The target is the small subunit of bacterial acetolactate synthase: MNETNKSVYDTPTNVSETRRHILTILVDNEPGVLARVIGMFSGRGYNIDSLNVAEVSNQHLSRITIVTQGTNEVLERIQTQLMNIVPVHSVTNLQTEGSAVEAEVALVYMDIDERNRKNAYQICDFYRARRIENEHNSIIFEIAGTSQRIDSFIKDISNITQIEIVRSGPVAISSMKKDKEE

The starting nanobody, numbered sequentially along its chain, is: DVQLVESGGGLVQPGGSLRLSCAASGFTFSDYGMGWFRQAPGKEREFIGAIGPSGKEIYYAISERGRFTISRDNSKNTLYLQMNSLRPEDTAVYYCAAPLLANTLPKKEYGYAYWGQGTLVTVSS

Modelled complex:
Amino acid sequence: MNETNKSVYDTPTNVSETRRHILTILVDNEPGVLARVIGMFSGRGYNIDSLNVAEVSNQHLSRITIVTQGTNEVLERIQTQLMNIVPVHSVTNLQTEGSAVEAEVALVYMDIDERNRKNAYQICDFYRARRIENEHNSIIFEIAGTSQRIDSFIKDISNITQIEIVRSGPVAISSMKKDKEE
Amino acid sequence: DVQLVESGGGLVQPGGSLRLSCAASGFTFSDYGMGWFRQAPGKEREFIGAIGPSGKEIYYAISERGRFTISRDNSKNTLYLQMNSLRPEDTAVYYCAAPLLANTLPKKEYGYAYWGQGTLVTVSS
Repeated sequence: MNETNKSVYDTPTNVSETRRHILTILVDNEPGVLARVIGMFSGRGYNIDSLNVAEVSNQHLSRITIVTQGTNEVLERIQTQLMNIVPVHSVTNLQTEGSAVEAEVALVYMDIDERNRKNAYQICDFYRARRIENEHNSIIFEIAGTSQRIDSFIKDISNITQIEIVRSGPVAISSMKKDKEE
Repeated sequence: DVQLVESGGGLVQPGGSLRLSCAASGFTFSDYGMGWFRQAPGKEREFIGAIGPSGKEIYYAISERGRFTISRDNSKNTLYLQMNSLRPEDTAVYYCAAPLLANTLPKKEYGYAYWGQGTLVTVSS
């Protein structure tokens, strides 16, 4: 929802800024549930920057992780709307600014030869990516970490030769509460 | 130590109103969603509703909509349940609860890790 009471001279305090948000949604693992969640977003014009789904330890449940953009007010409305979906068990709205732990995985394919092998392996080692055997003239690198770290790895490797990339998008979990102080 | 302490229960006549409070300590209250439950004698614990950390996202179980209002005051670390038009079937022990993780809003009992001891509400002539 857009705010109607804006001040030109007081932007940081008066404007509901669009921010990156991560939602995690615990749902019944049954046909059609993912479509209902996605349909809620698309039917209302909300963007999805990334999405992943995986079963949790209870195989009757899945966790959906969605990265989206919006104001705090829009995200509150999204959370309320998600809670009204019957198979939804919980919704968690995570902030990305140090209040959550994020992780993403990427796989990067490249052709490898005598000319580029040393440089590619040095970059791989610098980022602590994992080498996965493939054909004798190709290699796949696996990297896990923040999206920013993956972006940096991809940039450095792409300077060597053309690459193919497959990314998961992040999963995320809340930070521990801080009230362990005296 | 996370602590949740309900208060405000008691005997009330049908048609009356009652406000329950839940005092929270041992965690950053304003980061957590909170839930209300009740349990009548011999019955399973029943979800009433949940409220998000800011107090703006509120979910009510359909059967409770219109008579009960959930609110919170983050400056006082307190969760509230306002109950109006009380009926004998509202007689139960009322519990507040918090999830394990911040910014989480569960609709199910198993999503809540911390529980108060409960406060008894009796609606009787």

Every structure and binding effect here is computed rather than measured.

Does K107P+K108D sacrifice predicted binding strength? In the binder's CDR3 loop, K107 lies against target M83 and hydrogen-bonds to the backbone of M83, I85, V88 and H89, while K108 rests on target H89. Yes, a great deal is sacrificed, and the mutant cannot be placed reliably on the target. Proline lacks both lysine's amine and a backbone NH, a likely cause, though the charge reversal at 108 may contribute. The starting design remains the reference, meaning the best design so far, from which each mutant is made.

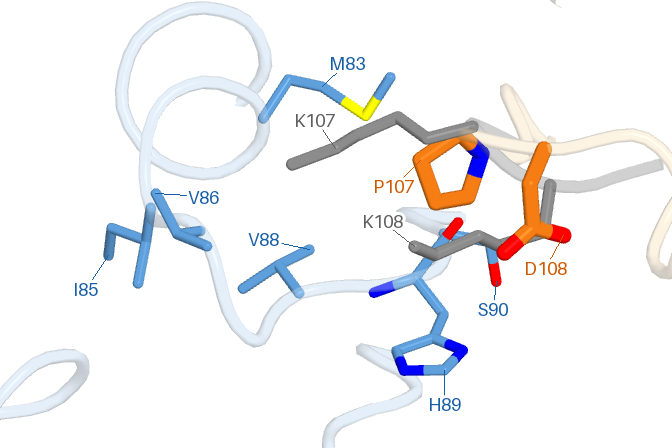
K107P+K108D is laid onto the earlier design's pose, with old side chains gray, new ones orange, and target M83, I85, V88 and H89 among the residues in blue. Throughout, dashed lines are the polar contacts of just the one model drawn; the text goes by what most predictions agree on, which may be fewer bonds.

What is the expected binding outcome of S54T, at a CDR2 serine that hydrogen-bonds to target E76? Probably diminished binding, with no dependable model of the complex. Threonine keeps the hydroxyl, so its extra methyl group may crowd the site or turn that hydroxyl away.

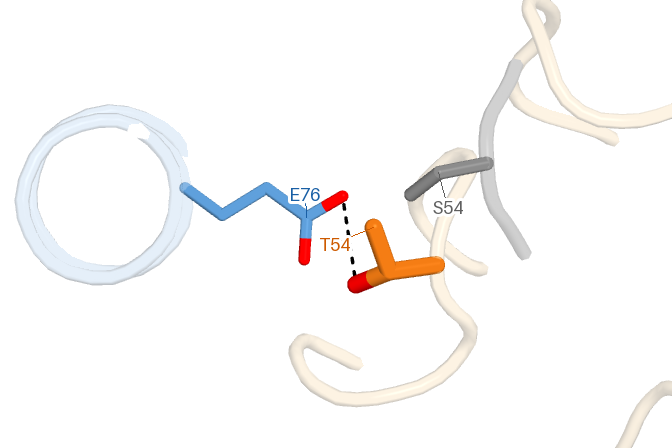
S54T is shown beside target E76.

If A102P were made, where the CDR3 alanine only grazes target T92 and S174, would binding suffer? No, predicted binding would actually improve greatly, and this mutant becomes the reference. The proline itself merely brushes T92, but binder E57 gains a salt bridge to target R77, and K107 gains a hydrogen bond to the backbone of target V86. Proline restricts the backbone, so it may hold the loop in a shape that fits.

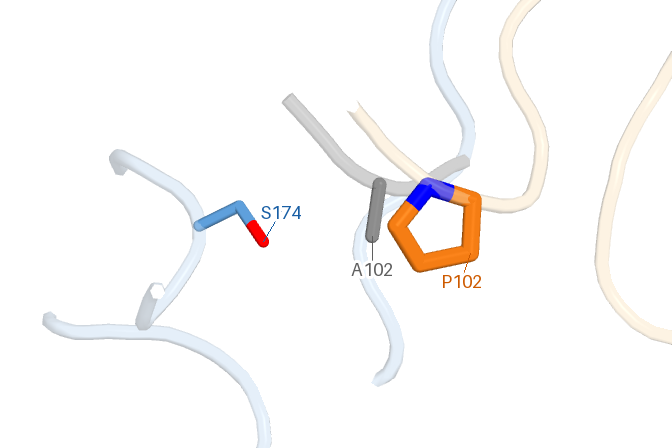
A102P is shown near target S174.

Following P102A+L105W, how does the binder compare with the reference? P102 hardly meets the target, whereas L105 sits against target M83 and pairs backbones with V91. The mutant is predicted to bind worse. The tryptophan gives up both contacts to lie on target E76 and Q79, while binder Y32 reaches target D179 and binder P106 meets S90. Losing the helpful proline could explain the decline by itself, so we cannot blame the tryptophan.

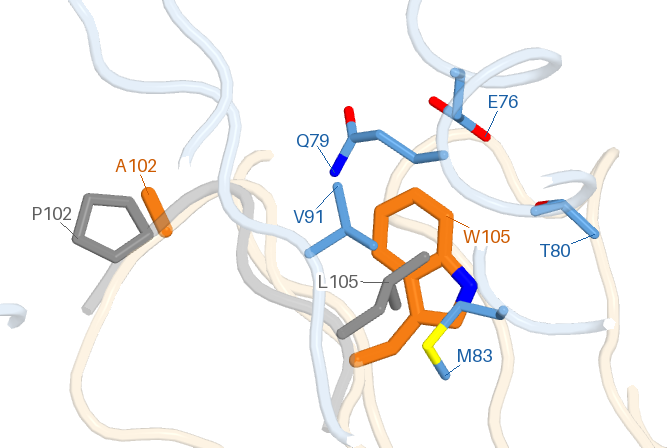
P102A+L105W is shown with target E76, Q79, M83 and V91.

Does the T104M+L105N mutant bind less well than the reference? It replaces that same leucine and a threonine that touches and hydrogen-bonds to target T92. Yes, far less well in the prediction, and no trustworthy bound arrangement emerges. Methionine has no hydroxyl for T92, and polar asparagine is a poor partner for greasy M83. Either could be responsible.

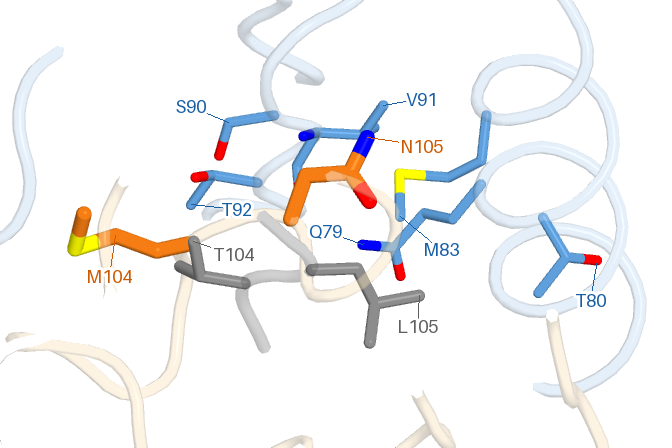
T104M+L105N is laid onto the earlier design's pose, by target M83, V91 and T92.

Binder Y110 lies against target L26 and H89 and hydrogen-bonds to the histidine. Does Y110I cost binding strength? Yes, predicted strength falls. Isoleucine makes no lasting contact with the target. Being hydrophobic is apparently not enough here, where tyrosine offers both the reach of a ring and a hydroxyl at its tip.

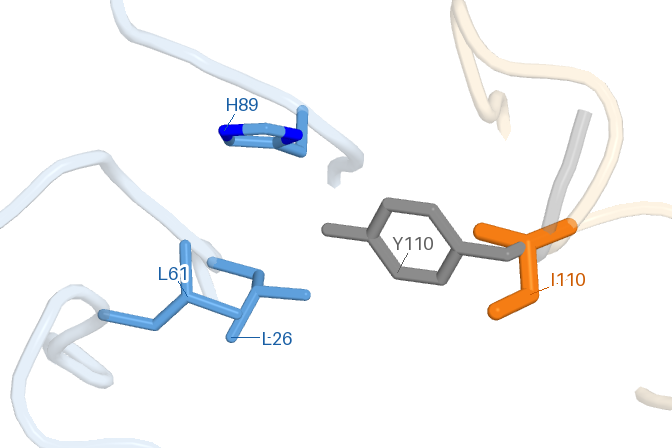
Y110I is shown with target L26, L61 and H89.

What should we expect from K107Q, given that this lysine now rests on target M83 and V88 and bonds to the backbone of M83, I85, V86, V88 and H89? Probably much weaker binding, and the modelled complex becomes uncertain. Here the lysine is changed alone. Its charged amine likely suits the backbone carbonyls exposed where the target's helix gives way to a loop, a role that shorter, neutral glutamine would fill poorly.

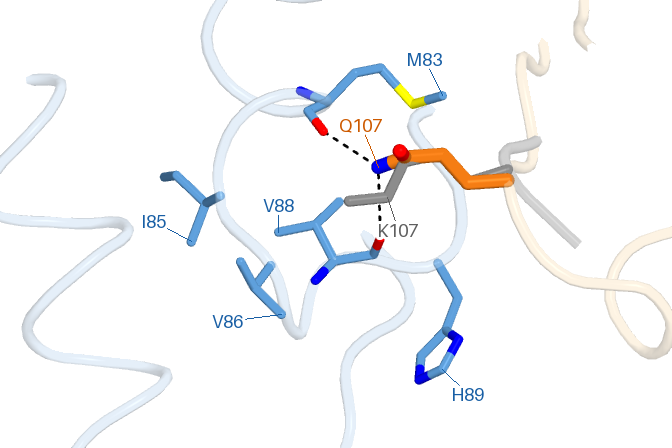
K107Q is shown with target M83, I85, V86, V88 and H89.

Binder E57 touches target E76, forms a salt bridge with R77 and hydrogen-bonds to T80, while Y110 holds target L26 and H89. If E57D+Y110S were made, would binding suffer? Yes, it is predicted to. Aspartate keeps the salt bridge but loses the bond to T80 and puts its negative charge close to E76. Serine at 110 has no stable contact, so both mutations plausibly contribute.

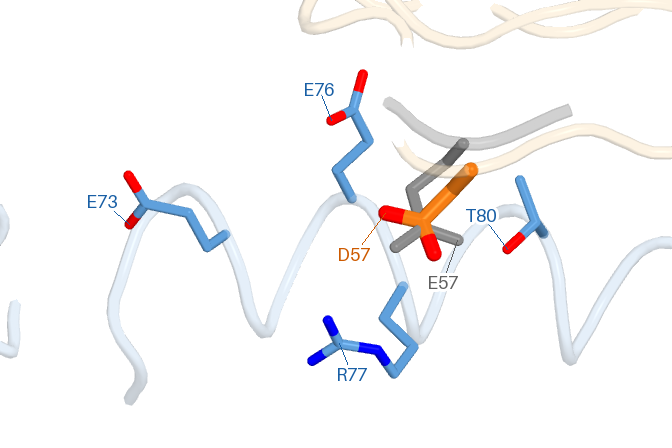
E57D is shown with target E73, E76, R77 and T80.

Following L105V+K107I, which replaces two residues that lie on target M83 and bond to the target's backbone, how does the binder compare? Its computed binding is far worse than the reference's, with no convincing placement on the target. Isoleucine's side chain cannot donate hydrogen bonds, which fits the result for K107Q, but the valine's share cannot be separated out.

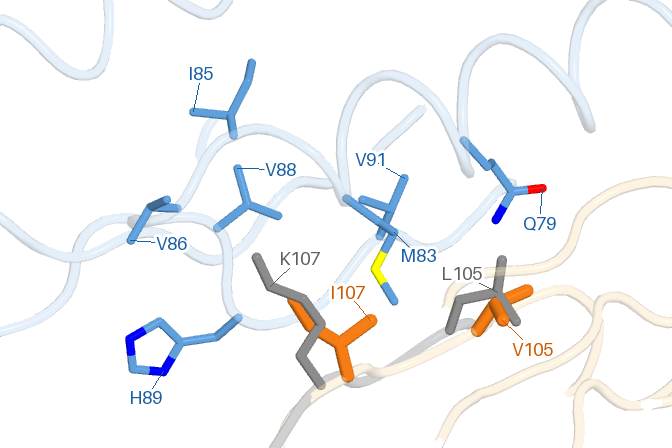
L105V+K107I is laid onto the earlier design's pose, by target Q79, M83, V88, H89 and V91.

Does E57Y+I58V bind less well than the reference? E57 has its salt bridge to target R77 and its hydrogen bond to T80, which binder I58 only skims. No, it is predicted to bind better, and both mutations join the reference. Tyrosine gives up those polar links but still lies along target E76, R77 and T80, and V58 stays marginal. Binder K56 gains a salt bridge to target E73, and L105 contacts target Q79. A neutral ring may suit this partly acidic helix better than a carboxylate does, although neither mutation is tested alone.

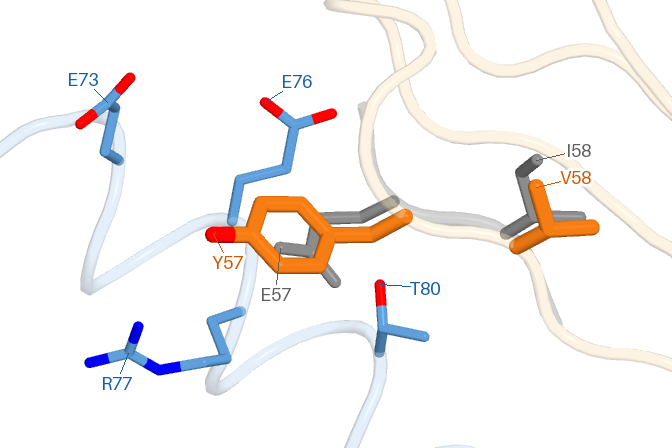
E57Y+I58V is shown with target E73, E76, R77 and T80.

Does L105V+Y110T sacrifice binding strength, with the leucine now on target Q79 and M83 and the tyrosine on L26 and H89? Yes, the predicted loss is large. Valine keeps M83 and the backbone bond to target V91 but loses Q79, and threonine finds no steady partner. In CDR2, P53 and S54 lose contacts with target E76, and K56 loses its salt bridge. Shortening both side chains may shift how the whole binder sits.

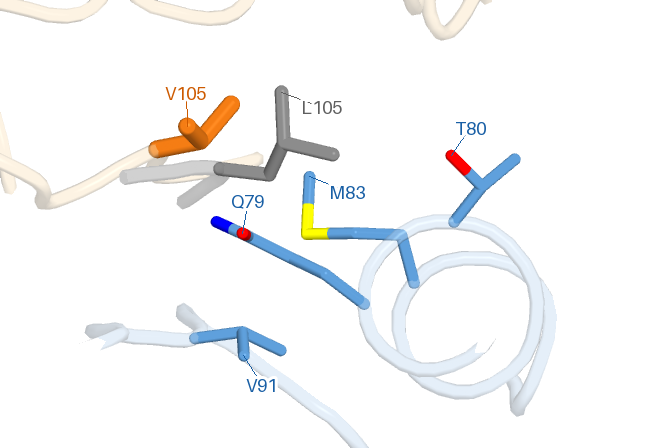
L105V is shown with target Q79, T80, M83 and V91.

What is the expected outcome of K107G+Y110R, at the lysine by the end of the target's helix and the tyrosine on target L26 and H89? Probably diminished binding. Glycine retains only the backbone bond to H89, arginine makes no persistent contact, and binder Y59 trades target N84 for T80. The lost side-chain contacts likely account for the decline, but they do not explain why it is milder than that of K107Q, made on an earlier reference.

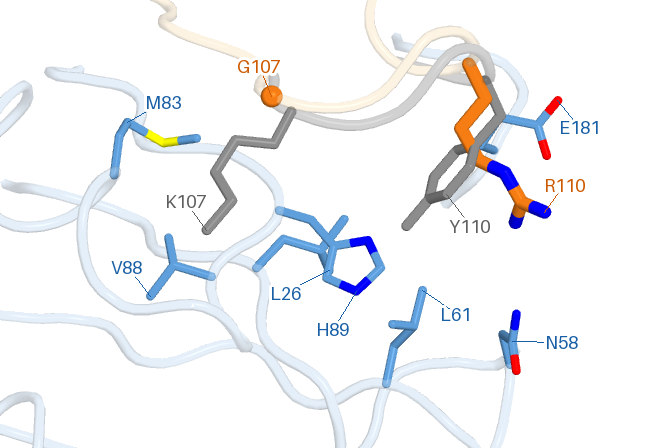
K107G+Y110R is shown with target residues including L26, M83, V88 and H89.

If P53S+K108S were made, where the proline leans on target E76 and the lysine on target H89, would binding suffer? Yes, modelled binding would suffer badly. S53 makes a backbone hydrogen bond to E76, but S108 falls out of contact, K107 loses its bond to target V86, and Y110 loses its bond to H89. Perhaps K108 steadies its neighbours, or P53 stiffens CDR2, or both.

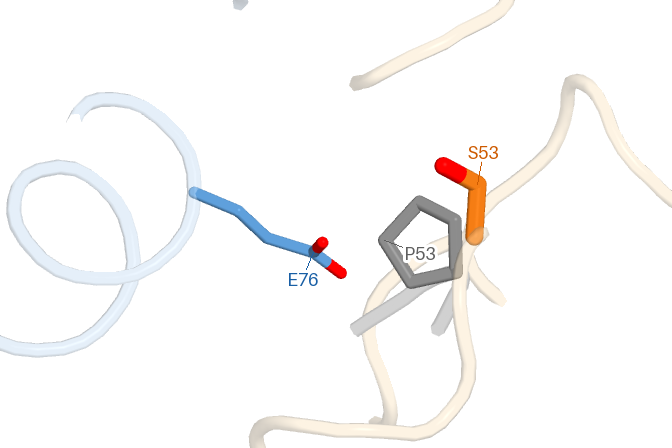
P53S is shown beside target E76.

Binder N103 touches target N93 and uses its backbone to bond to N93 and Q79, while P106 only brushes target M83, H89 and S90. Following N103L+P106A, how does the binder compare? It is predicted to bind better and becomes the reference. Leucine keeps the asparagine's contacts and adds target Q95, alanine settles against S90, and binder L105 picks up target T80. The hydrogen bonds at 103 belong to the backbone, which probably frees the side chain to cover more surface, though the gain could come from either mutation.

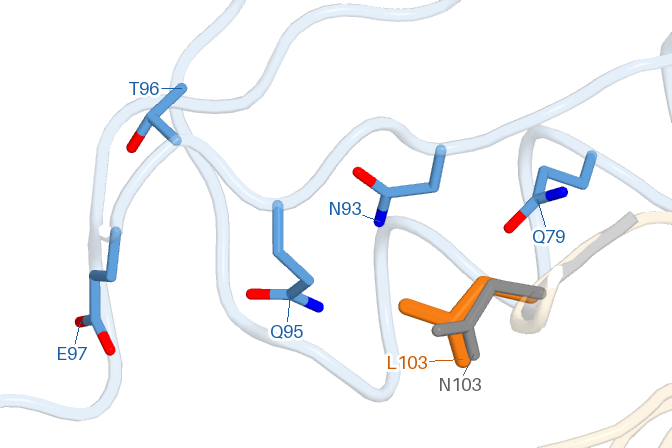
N103L is shown with target Q79, N93 and Q95.

Does S54L+K107R bind less well than the reference, in which the serine bonds to target E76 and the lysine to the target's backbone from M83 to H89? Yes, less well by prediction. Leucine loses the hydroxyl's bond but touches target N72, E73 and E76, and binder G55 and K56 add contacts nearby. Arginine keeps the bonds to M83, V88 and H89 but drops I85 and V86. Its broad, flat tip may fit those carbonyls less well than a compact amine, though the change at 54 could also matter.

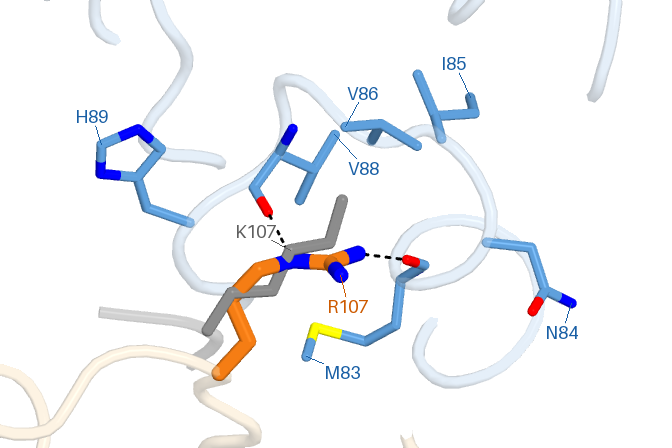
K107R is shown with target M83, I85, V86, V88 and H89.

Does S54R+K108R give up binding strength, at the serine bonded to target E76 and the lysine resting on target H89? Yes, predicted strength drops, even though R54 forms a salt bridge with E76 and R108 still meets H89. Elsewhere, binder P53, L105 and K107 lose contacts with target E76, T80 and V86, respectively. The bulkier side chains may disturb more than the new charge pair repays.

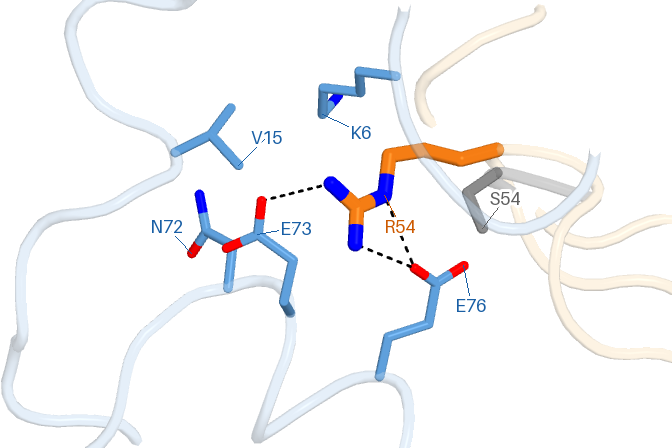
S54R is shown with target N72, E73 and E76.

The best design overall carries E57Y+I58V+A102P+N103L+P106A. Its interface is modelled with confidence, and it is predicted to bind far better than the start: DVQLVESGGGLVQPGGSLRLSCAASGFTFSDYGMGWFRQAPGKEREFIGAIGPSGKYVYYAISERGRFTISRDNSKNTLYLQMNSLRPEDTAVYYCAAPLLPLTLAKKEYGYAYWGQGTLVTVSS

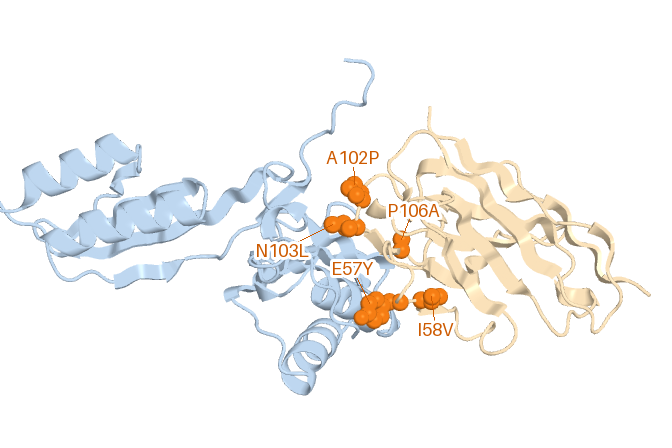
The whole final complex is shown with the target pale blue, the binder pale orange and side chains that differ from the start as orange spheres.

So what does this target want from a binder? The predictions favor a CDR3 whose backbone pairs with the target's strand, joining binder positions 103, 105 and 107 to target N93, V91 and H89. They favor lysine at 107 for the carbonyls at the end of the helix, tyrosine at 110 for target L26 and H89, and proline at 102, probably for loop shape. With less certainty, since these positions change only in pairs, they favor leucines at 103 and 105, a hydroxyl at 104 for target T92, alanine at 106 and lysine at 108.

In CDR2, they favor a small serine at 54 for target E76 and, again less certainly, proline at 53 and tyrosine at 57 along the helix, with binder K56 pairing with target E73. They argue against replacing K107, even with arginine, against removing the ring at 110, and against adding bulk at 54, even when that brings new contacts.